# Substitutions in a minibinder against XkdF

The starting design was a 66-residue minibinder with one strand and three helices, modelled against the phage-like element PBSX protein XkdF from an uncultured Caudovirales phage. All structures and binding effects described here were computed, not measured experimentally.

Target sequence: MKIVEVTLDKKDIADIVHCAIEGGINYWGECRGYKWSEWYEPDPEKSYKTEHGEYNAEKLKELPDNYVYVQIKEDEDSVEPTRSPNTWVQIRKADIERGFALAFAKHPHLYQARDGEVDMDATGGEIIMQYAIFGELIYG

Starting design: QDLPPDFSVKFTLRELLDLFEEAEREFGDEFGREVDAIANAPDESEQDKLVRKVELVAEFRRARGQ

Predicted starting complex, target first:
Amino acid sequence: MKIVEVTLDKKDIADIVHCAIEGGINYWGECRGYKWSEWYEPDPEKSYKTEHGEYNAEKLKELPDNYVYVQIKEDEDSVEPTRSPNTWVQIRKADIERGFALAFAKHPHLYQARDGEVDMDATGGEIIMQYAIFGELIYG
Amino acid sequence: QDLPPDFSVKFTLRELLDLFEEAEREFGDEFGREVDAIANAPDESEQDKLVRKVELVAEFRRARGQ
Repeated sequence: MKIVEVTLDKKDIADIVHCAIEGGINYWGECRGYKWSEWYEPDPEKSYKTEHGEYNAEKLKELPDNYVYVQIKEDEDSVEPTRSPNTWVQIRKADIERGFALAFAKHPHLYQARDGEVDMDATGGEIIMQYAIFGELIYG
Repeated sequence: QDLPPDFSVKFTLRELLDLFEEAEREFGDEFGREVDAIANAPDESEQDKLVRKVELVAEFRRARGQ
């Protein structure tokens, strides 16, 4: 049996969730329940809705493995008639790790290292969330 | 490094992406084409594709590290 597992540190998770929320998910869904103040240092020159300060390593390190980073719901108009709309899906570390592994396997060019960090945009982030929620890419 | 016939390996995200960035830099377009072929293979789970991509790095290193 052959197994490859991918683990994400809390900074990677925060970055993925931030990319997904800031533009990617709104194409097909809605986000709630994320709290920037639990992930970032305050920055008086930036809006927490559009920019963030430095990551707060101590706050991130203390988040439990079952912490809910974001809740995501599909827009009613996006759901196929033969399928019930999902309720607010809670997204945790394990969901994002699974979503990334699937997304990277299928879409490797969206996820590249640059200067020791993941180089992804809003599209890369929301695709991870589709795999996390649906196990497949539904919205293209 | 060679992978055993059965293996369990855990990567951080950074380790995984660095592995593939280094492989692309070292092995060039030939490696990239094979990564793309794995990504596009039909009738295969995404987890199996991930395993194959990791194995591909080991195979390229073995063939060129002799």

The binder's strand paired with the target's N-terminal strand, with binder F7, V9 and F11 making backbone hydrogen bonds along target M1 to T7. Binder L13, L16, L17 and F20, in helix 1, covered a hydrophobic surface that included target V6, F100, F104 and V118. Helix 2 reached target P108 and H109, while helix 3 lay across target K2, V4 and F104.

Each step altered the template, meaning the best design so far. Substituted positions always belong to the binder.

## Step 1

Changing D to E at position 36 and V to L at position 51 was predicted to impair binding. In helix 2, D36 had hydrogen bonded to target H109, whereas the longer E36 found no steady partner. L51, in helix 3, met target K2 and V4 as valine had, but binder V9 and L16 lost contact with target V4 and V6, respectively. The starting design remained the template.

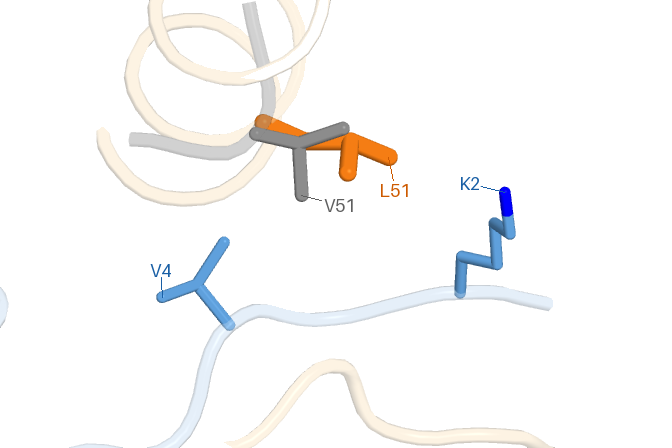
V to L at position 51 beside target K2 and V4, with the old side chain gray, the new one orange and target residues blue. The close-ups each come from a single predicted structure, whose polar contacts are dashed; only those that persist from model to model count as bonds in the text.

## Step 2

Substituting D to M at position 36 and K to P at position 49 was predicted to improve binding greatly. M36 traded the hydrogen bond to target H109 for nonpolar contact with P108. Early in helix 3, K49 had held a positive charge near target K106, whereas P49 rested against target L102, A105 and K106. Target K106 also gained a salt bridge with binder D43. Relief of repulsion and added packing may both have helped, and both substitutions entered the template.

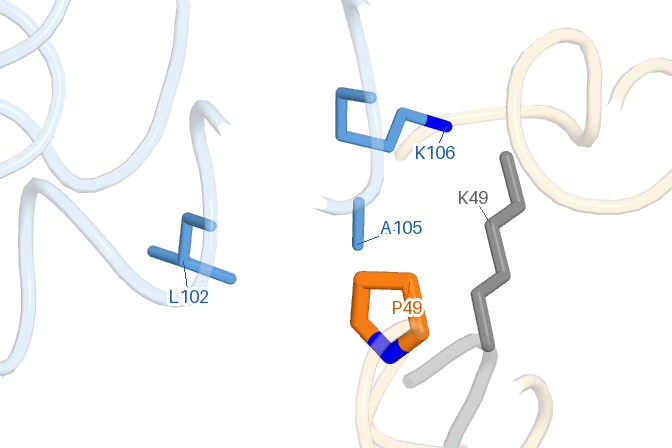
K to P at position 49, with target L102, A105 and K106.

## Step 3

Together, V to I at position 9 and K to Q at position 53 were predicted to improve binding. I9 kept the strand's backbone bonds to target I3 and E5. In helix 3, Q53 stayed against target A105 and added a hydrogen bond to its backbone. That bond is a plausible source of the gain, although neither substitution was tested alone. Both were carried forward.

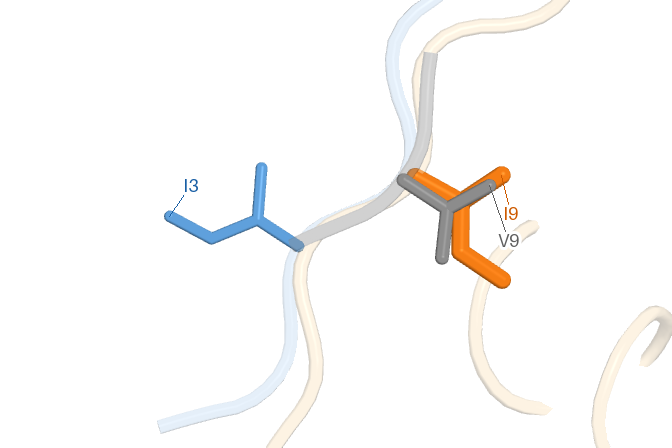
V to I at position 9, with target I3.

## Step 4

Changing E to D at position 24 and V to P at position 51 left predicted binding about the same. E24 had only grazed target Q112, so little was lost when D24 made no steady contact. P51 preserved valine's contacts with target K2, I3 and V4, which may explain why it was tolerated in a helix. Neither substitution was kept.

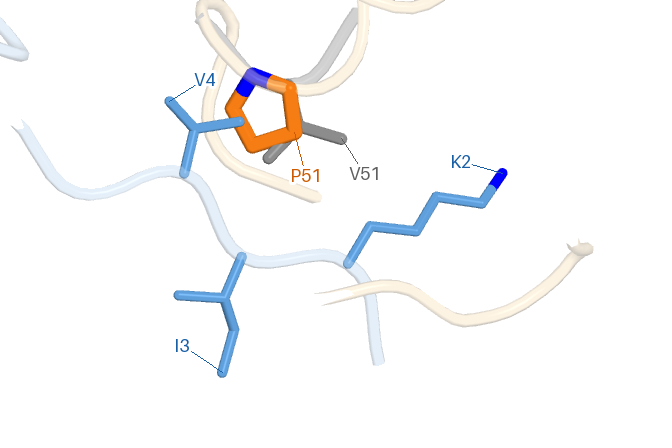
V to P at position 51, with target K2, I3 and V4.

## Step 5

The pair K to P at position 10 and P to K at position 49 was predicted to impair binding. P10 retained little of lysine's contact with target E5, and proline generally suits strands poorly. K49 gave up the packing against target A105 and K106 and brought a like charge back near K106. Either could account for the result, and the template stood.

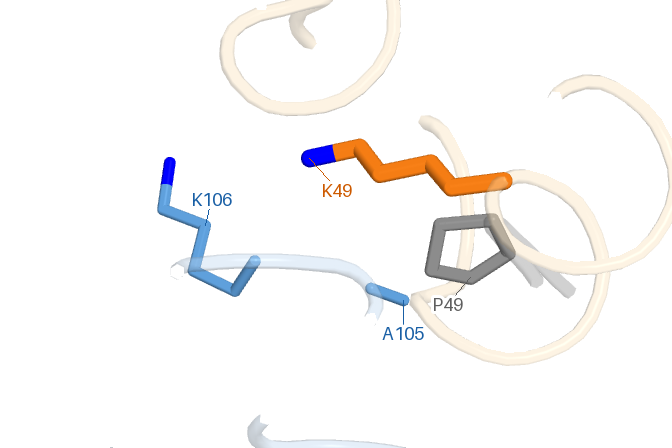
P to K at position 49, with target A105 and K106.

## Step 6

Combining F to M at position 11 with P to K at position 49 was predicted to impair binding. M11 held the backbone bonds to target E5 and T7 but lost the ring's contact with target V4. K49 again sat near target K106. Its presence in two discarded variants suggested that repulsion mattered here, without isolating the effect.

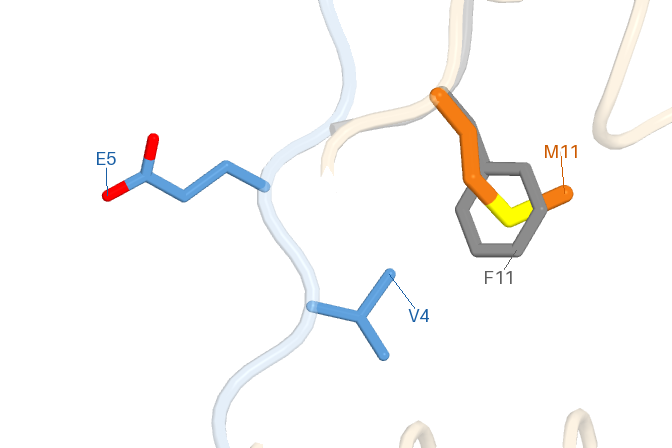
F to M at position 11, with target V4 and E5.

## Step 7

Substituting F to V at position 20 and A to T at position 39 was predicted to impair binding. V20 still reached target F104, though with a smaller side chain. In helix 2, T39 kept alanine's contacts with target K106 and P108, but binder V35 and M36 came away from P108. The branched threonine may have nudged the helix aside. The template was unchanged.

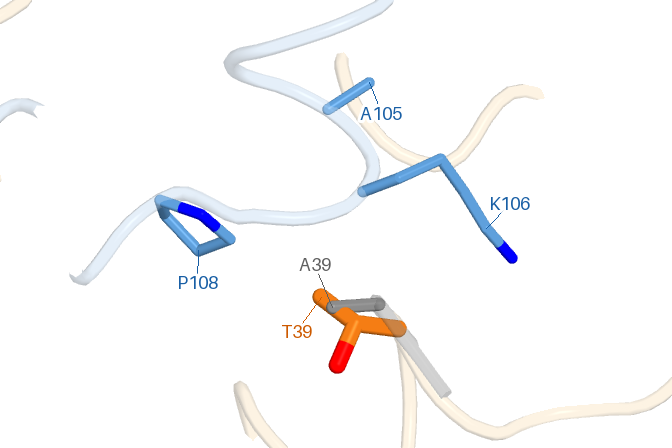
A to T at position 39, with target A105, K106 and P108.

## Step 8

Changing S to P at position 8 and L to Q at position 16 was predicted to impair binding severely. The binder could no longer be placed reliably, and the variant was dropped. S8 had only brushed target I3, but proline removes a backbone NH and could distort the strand. L16 had lain against target V6 and F104, a hydrophobic site probably ill suited to a polar amide.

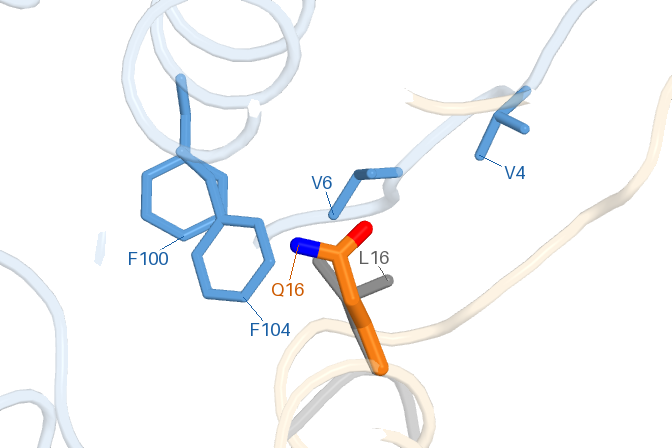
L to Q at position 16, with target V4, V6, F100 and F104.

## Step 9

With S to G at position 8 and A to V at position 39, predicted binding was greatly impaired. G8 still skimmed target I3, but neighbouring binder F7 lost its backbone bonds to target M1 and I3, suggesting that flexible glycine let the strand fray. V39 touched target P108 but lost both the hydrogen bond and the packing with K106. Neither substitution was retained.

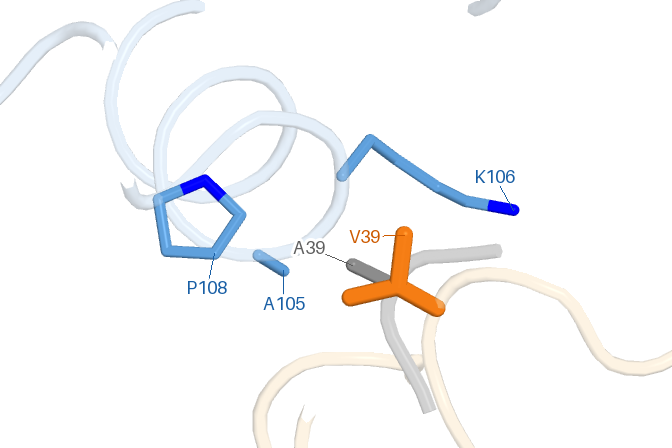
A to V at position 39, with target A105, K106 and P108.

## Step 10

The substitutions F to L at position 11 and E to P at position 55 were predicted to impair binding. L11 maintained the strand pairing but, like methionine earlier, missed target V4. P55 gave up glutamate's salt bridge and packing with target K2, and may also have disturbed helix 3, since binder V51 lost contact with target V4. Both were discarded.

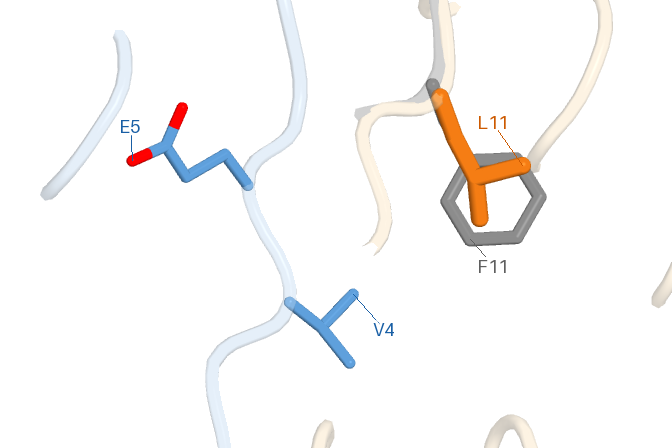
F to L at position 11, with target V4 and E5.

## Step 11

Changing I to V at position 9 and A to V at position 39 was predicted to impair binding. V9 kept the strand bonds and touched target V4. V39 retained its backbone bond to target K106 this time but not the packing there, while binder V35 and M36 lost target P108. Crowding at position 39 was again plausible, though the reversal at position 9 could have contributed. The template stayed.

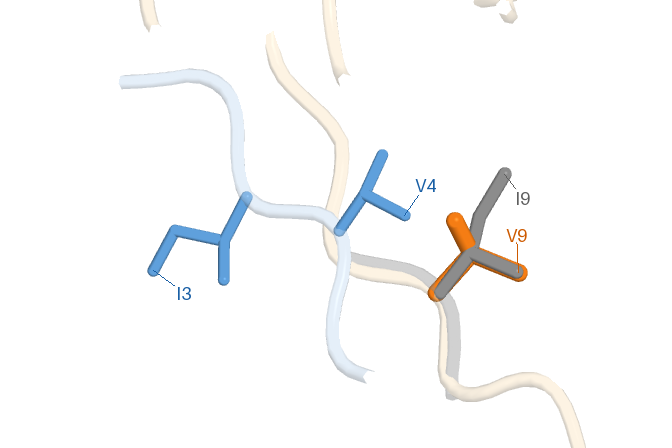
I to V at position 9, with target I3 and V4.

## Step 12

Together, D to S at position 6 and E to K at position 21 were predicted to impair binding. In the loop before the strand, D6 had rested on target M1 and hydrogen bonded to its backbone, whereas S6 hardly reached it. K21, in helix 1, lost only glancing contacts with target A113, D115 and G116. The loosened hold on target M1 seemed the likelier cause. Neither was kept.

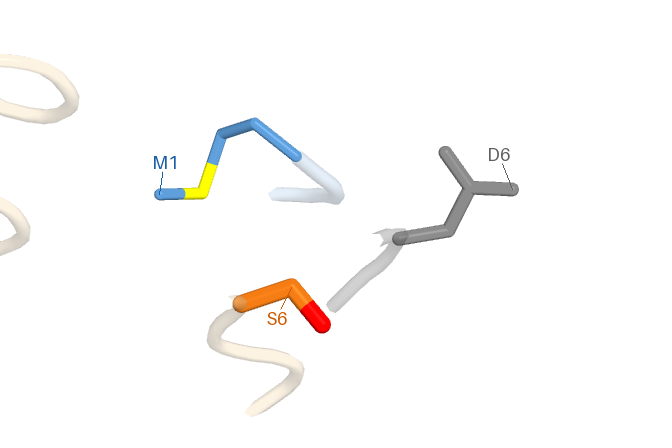
D to S at position 6 beside target M1, with the old binder laid onto the new pose.

## Step 13

Substituting V to I at position 51 and V to A at position 54 was predicted to impair binding greatly. I51 preserved the contacts with target K2, I3 and V4, whereas A54, a turn along helix 3, no longer reached V4. A gap in the hydrophobic packing was a likely cost, although added bulk at position 51 could not be excluded. The variant was set aside.

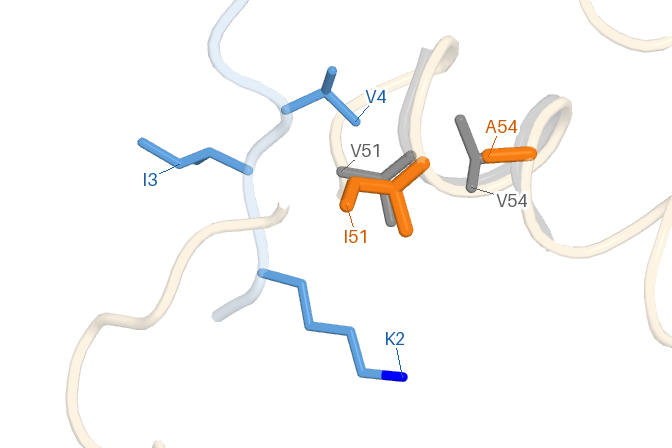
V to I at position 51 and V to A at position 54, with target K2, I3 and V4.

## Step 14

After changing E to Q at position 21 and A to L at position 39, predicted binding was severely impaired. Q21 remained peripheral, just brushing target A113. L39 lay against target K106 and P108 but lost the backbone hydrogen bond, and binder V35 and M36 again left P108. Leucine probably took up too much room for helix 2 to sit closely. The template was retained.

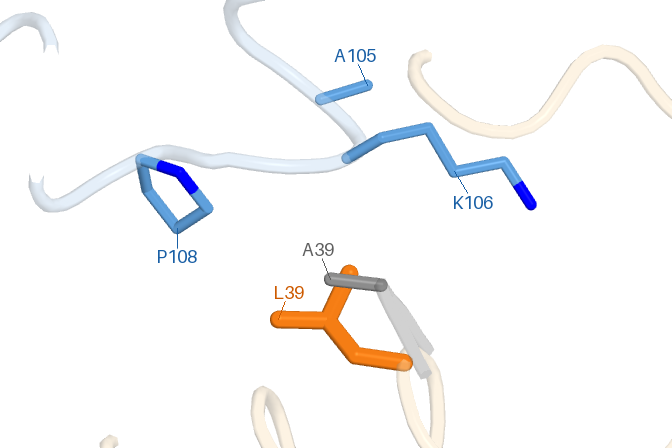
A to L at position 39, with target A105, K106 and P108.

## Step 15

The pair L to I at position 16 and E to S at position 24 made little difference to predicted binding. I16 met target V6 and F104 as leucine had, suggesting that a similar hydrophobic residue would serve. S24 lost only a faint contact with target Q112. Binder V35 and A39 left target P108 without evident cost, so not every contact there appeared essential. The pair was not adopted.

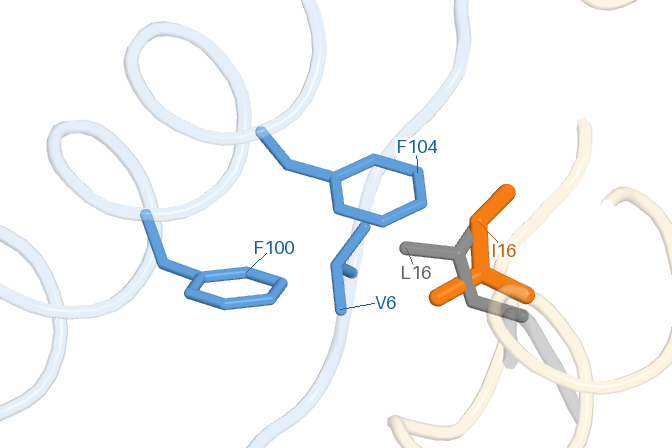
L to I at position 16, with target V6, F100 and F104.

## Step 16

With R to F at position 14 and E to Q at position 24, predicted binding was essentially unchanged. In helix 1, F14 exchanged arginine's hydrogen bond to the target G116 backbone for packing against A113, G116, E117 and V118. Binder L17 shifted from target V118 to F104, and Q24 had no steady partner. Gains and losses may have cancelled, and the template stood.

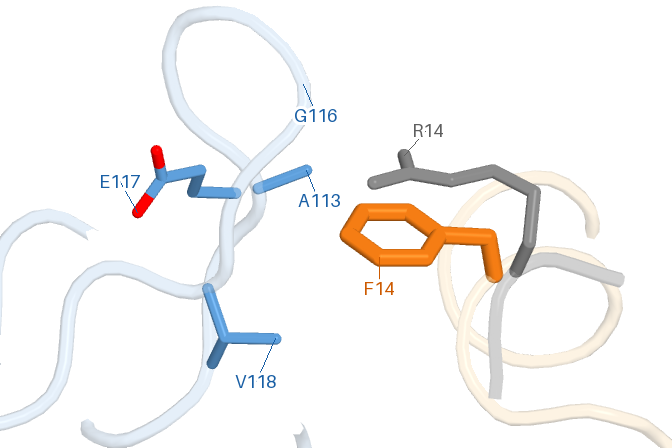
R to F at position 14, with target A113, G116, E117 and V118.

## Step 17

Changing D to T at position 6 and L to Q at position 17 was predicted to impair binding. T6 left target M1 for I3. Q17 stayed on target V118 and hydrogen bonded to the target Y111 backbone, but lost A113. New polar bonds apparently did not make up for what aspartate and leucine had supplied. Both substitutions were dropped.

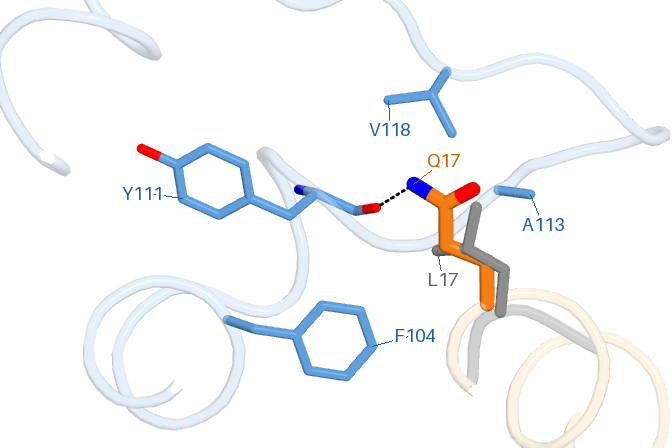
L to Q at position 17, with target F104, Y111, A113 and V118.

## Step 18

Substituting L to N at position 16 and F to L at position 20 was predicted to impair binding severely. No reliable bound arrangement emerged, so new contacts could not be assessed. Both original residues had covered target F104, and L16 also met target V6. As in step 8, a polar amide at position 16 was a plausible cause, though losing the ring at position 20 may have added to it. Neither was kept.

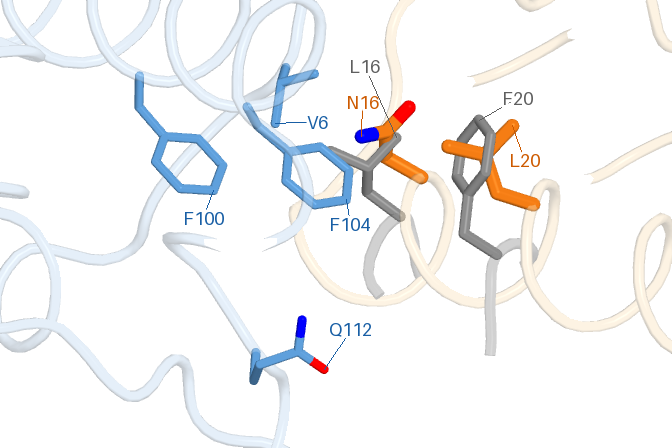
L to N at position 16 and F to L at position 20, with target V6, F100, F104 and Q112.

## The best design

The best design was the template formed in step 3, predicted to bind far better than the start. It carried V to I at position 9, D to M at position 36, K to P at position 49 and K to Q at position 53.

Final sequence: QDLPPDFSIKFTLRELLDLFEEAEREFGDEFGREVMAIANAPDESEQDPLVRQVELVAEFRRARGQ

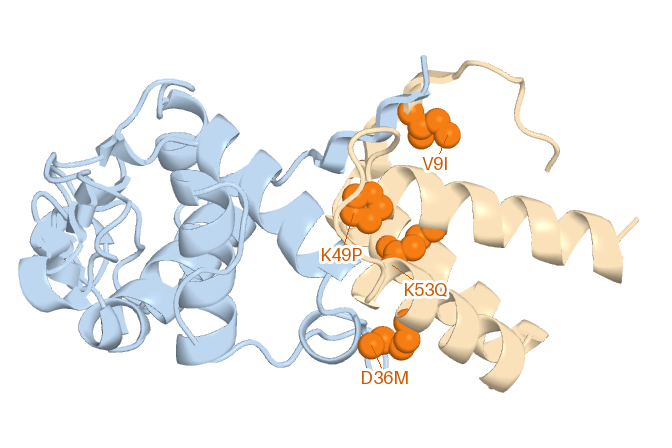
The final complex, with the target pale blue, the binder pale orange and side chains that differ from the start as orange spheres.

## What the target wants from a binder

Because substitutions came in pairs, preferences at single positions are inferences. The predictions favored an intact binder strand at positions 7 to 11, paired with the target's N-terminal strand, with D6 holding target M1 and aromatic F11 over target V4. They also favored hydrophobic residues at binder positions 13, 16, 17, 20, 50, 51 and 54, covering the surface around target V4, V6 and F104, and acidic E55 opposite target K2.

Around target A105 to P108, the favored binder combination was nonpolar M36, small A39, uncharged P49 and hydrogen-bonding Q53. Positions 14 and 24 tolerated the changes tried. The predictions argued against proline or glycine at position 8, proline at 10 or 55, polar residues at 16 or 17, smaller side chains at 11, 20 or 54, residues larger than alanine at 39, and a positive charge at 49 beside target K106.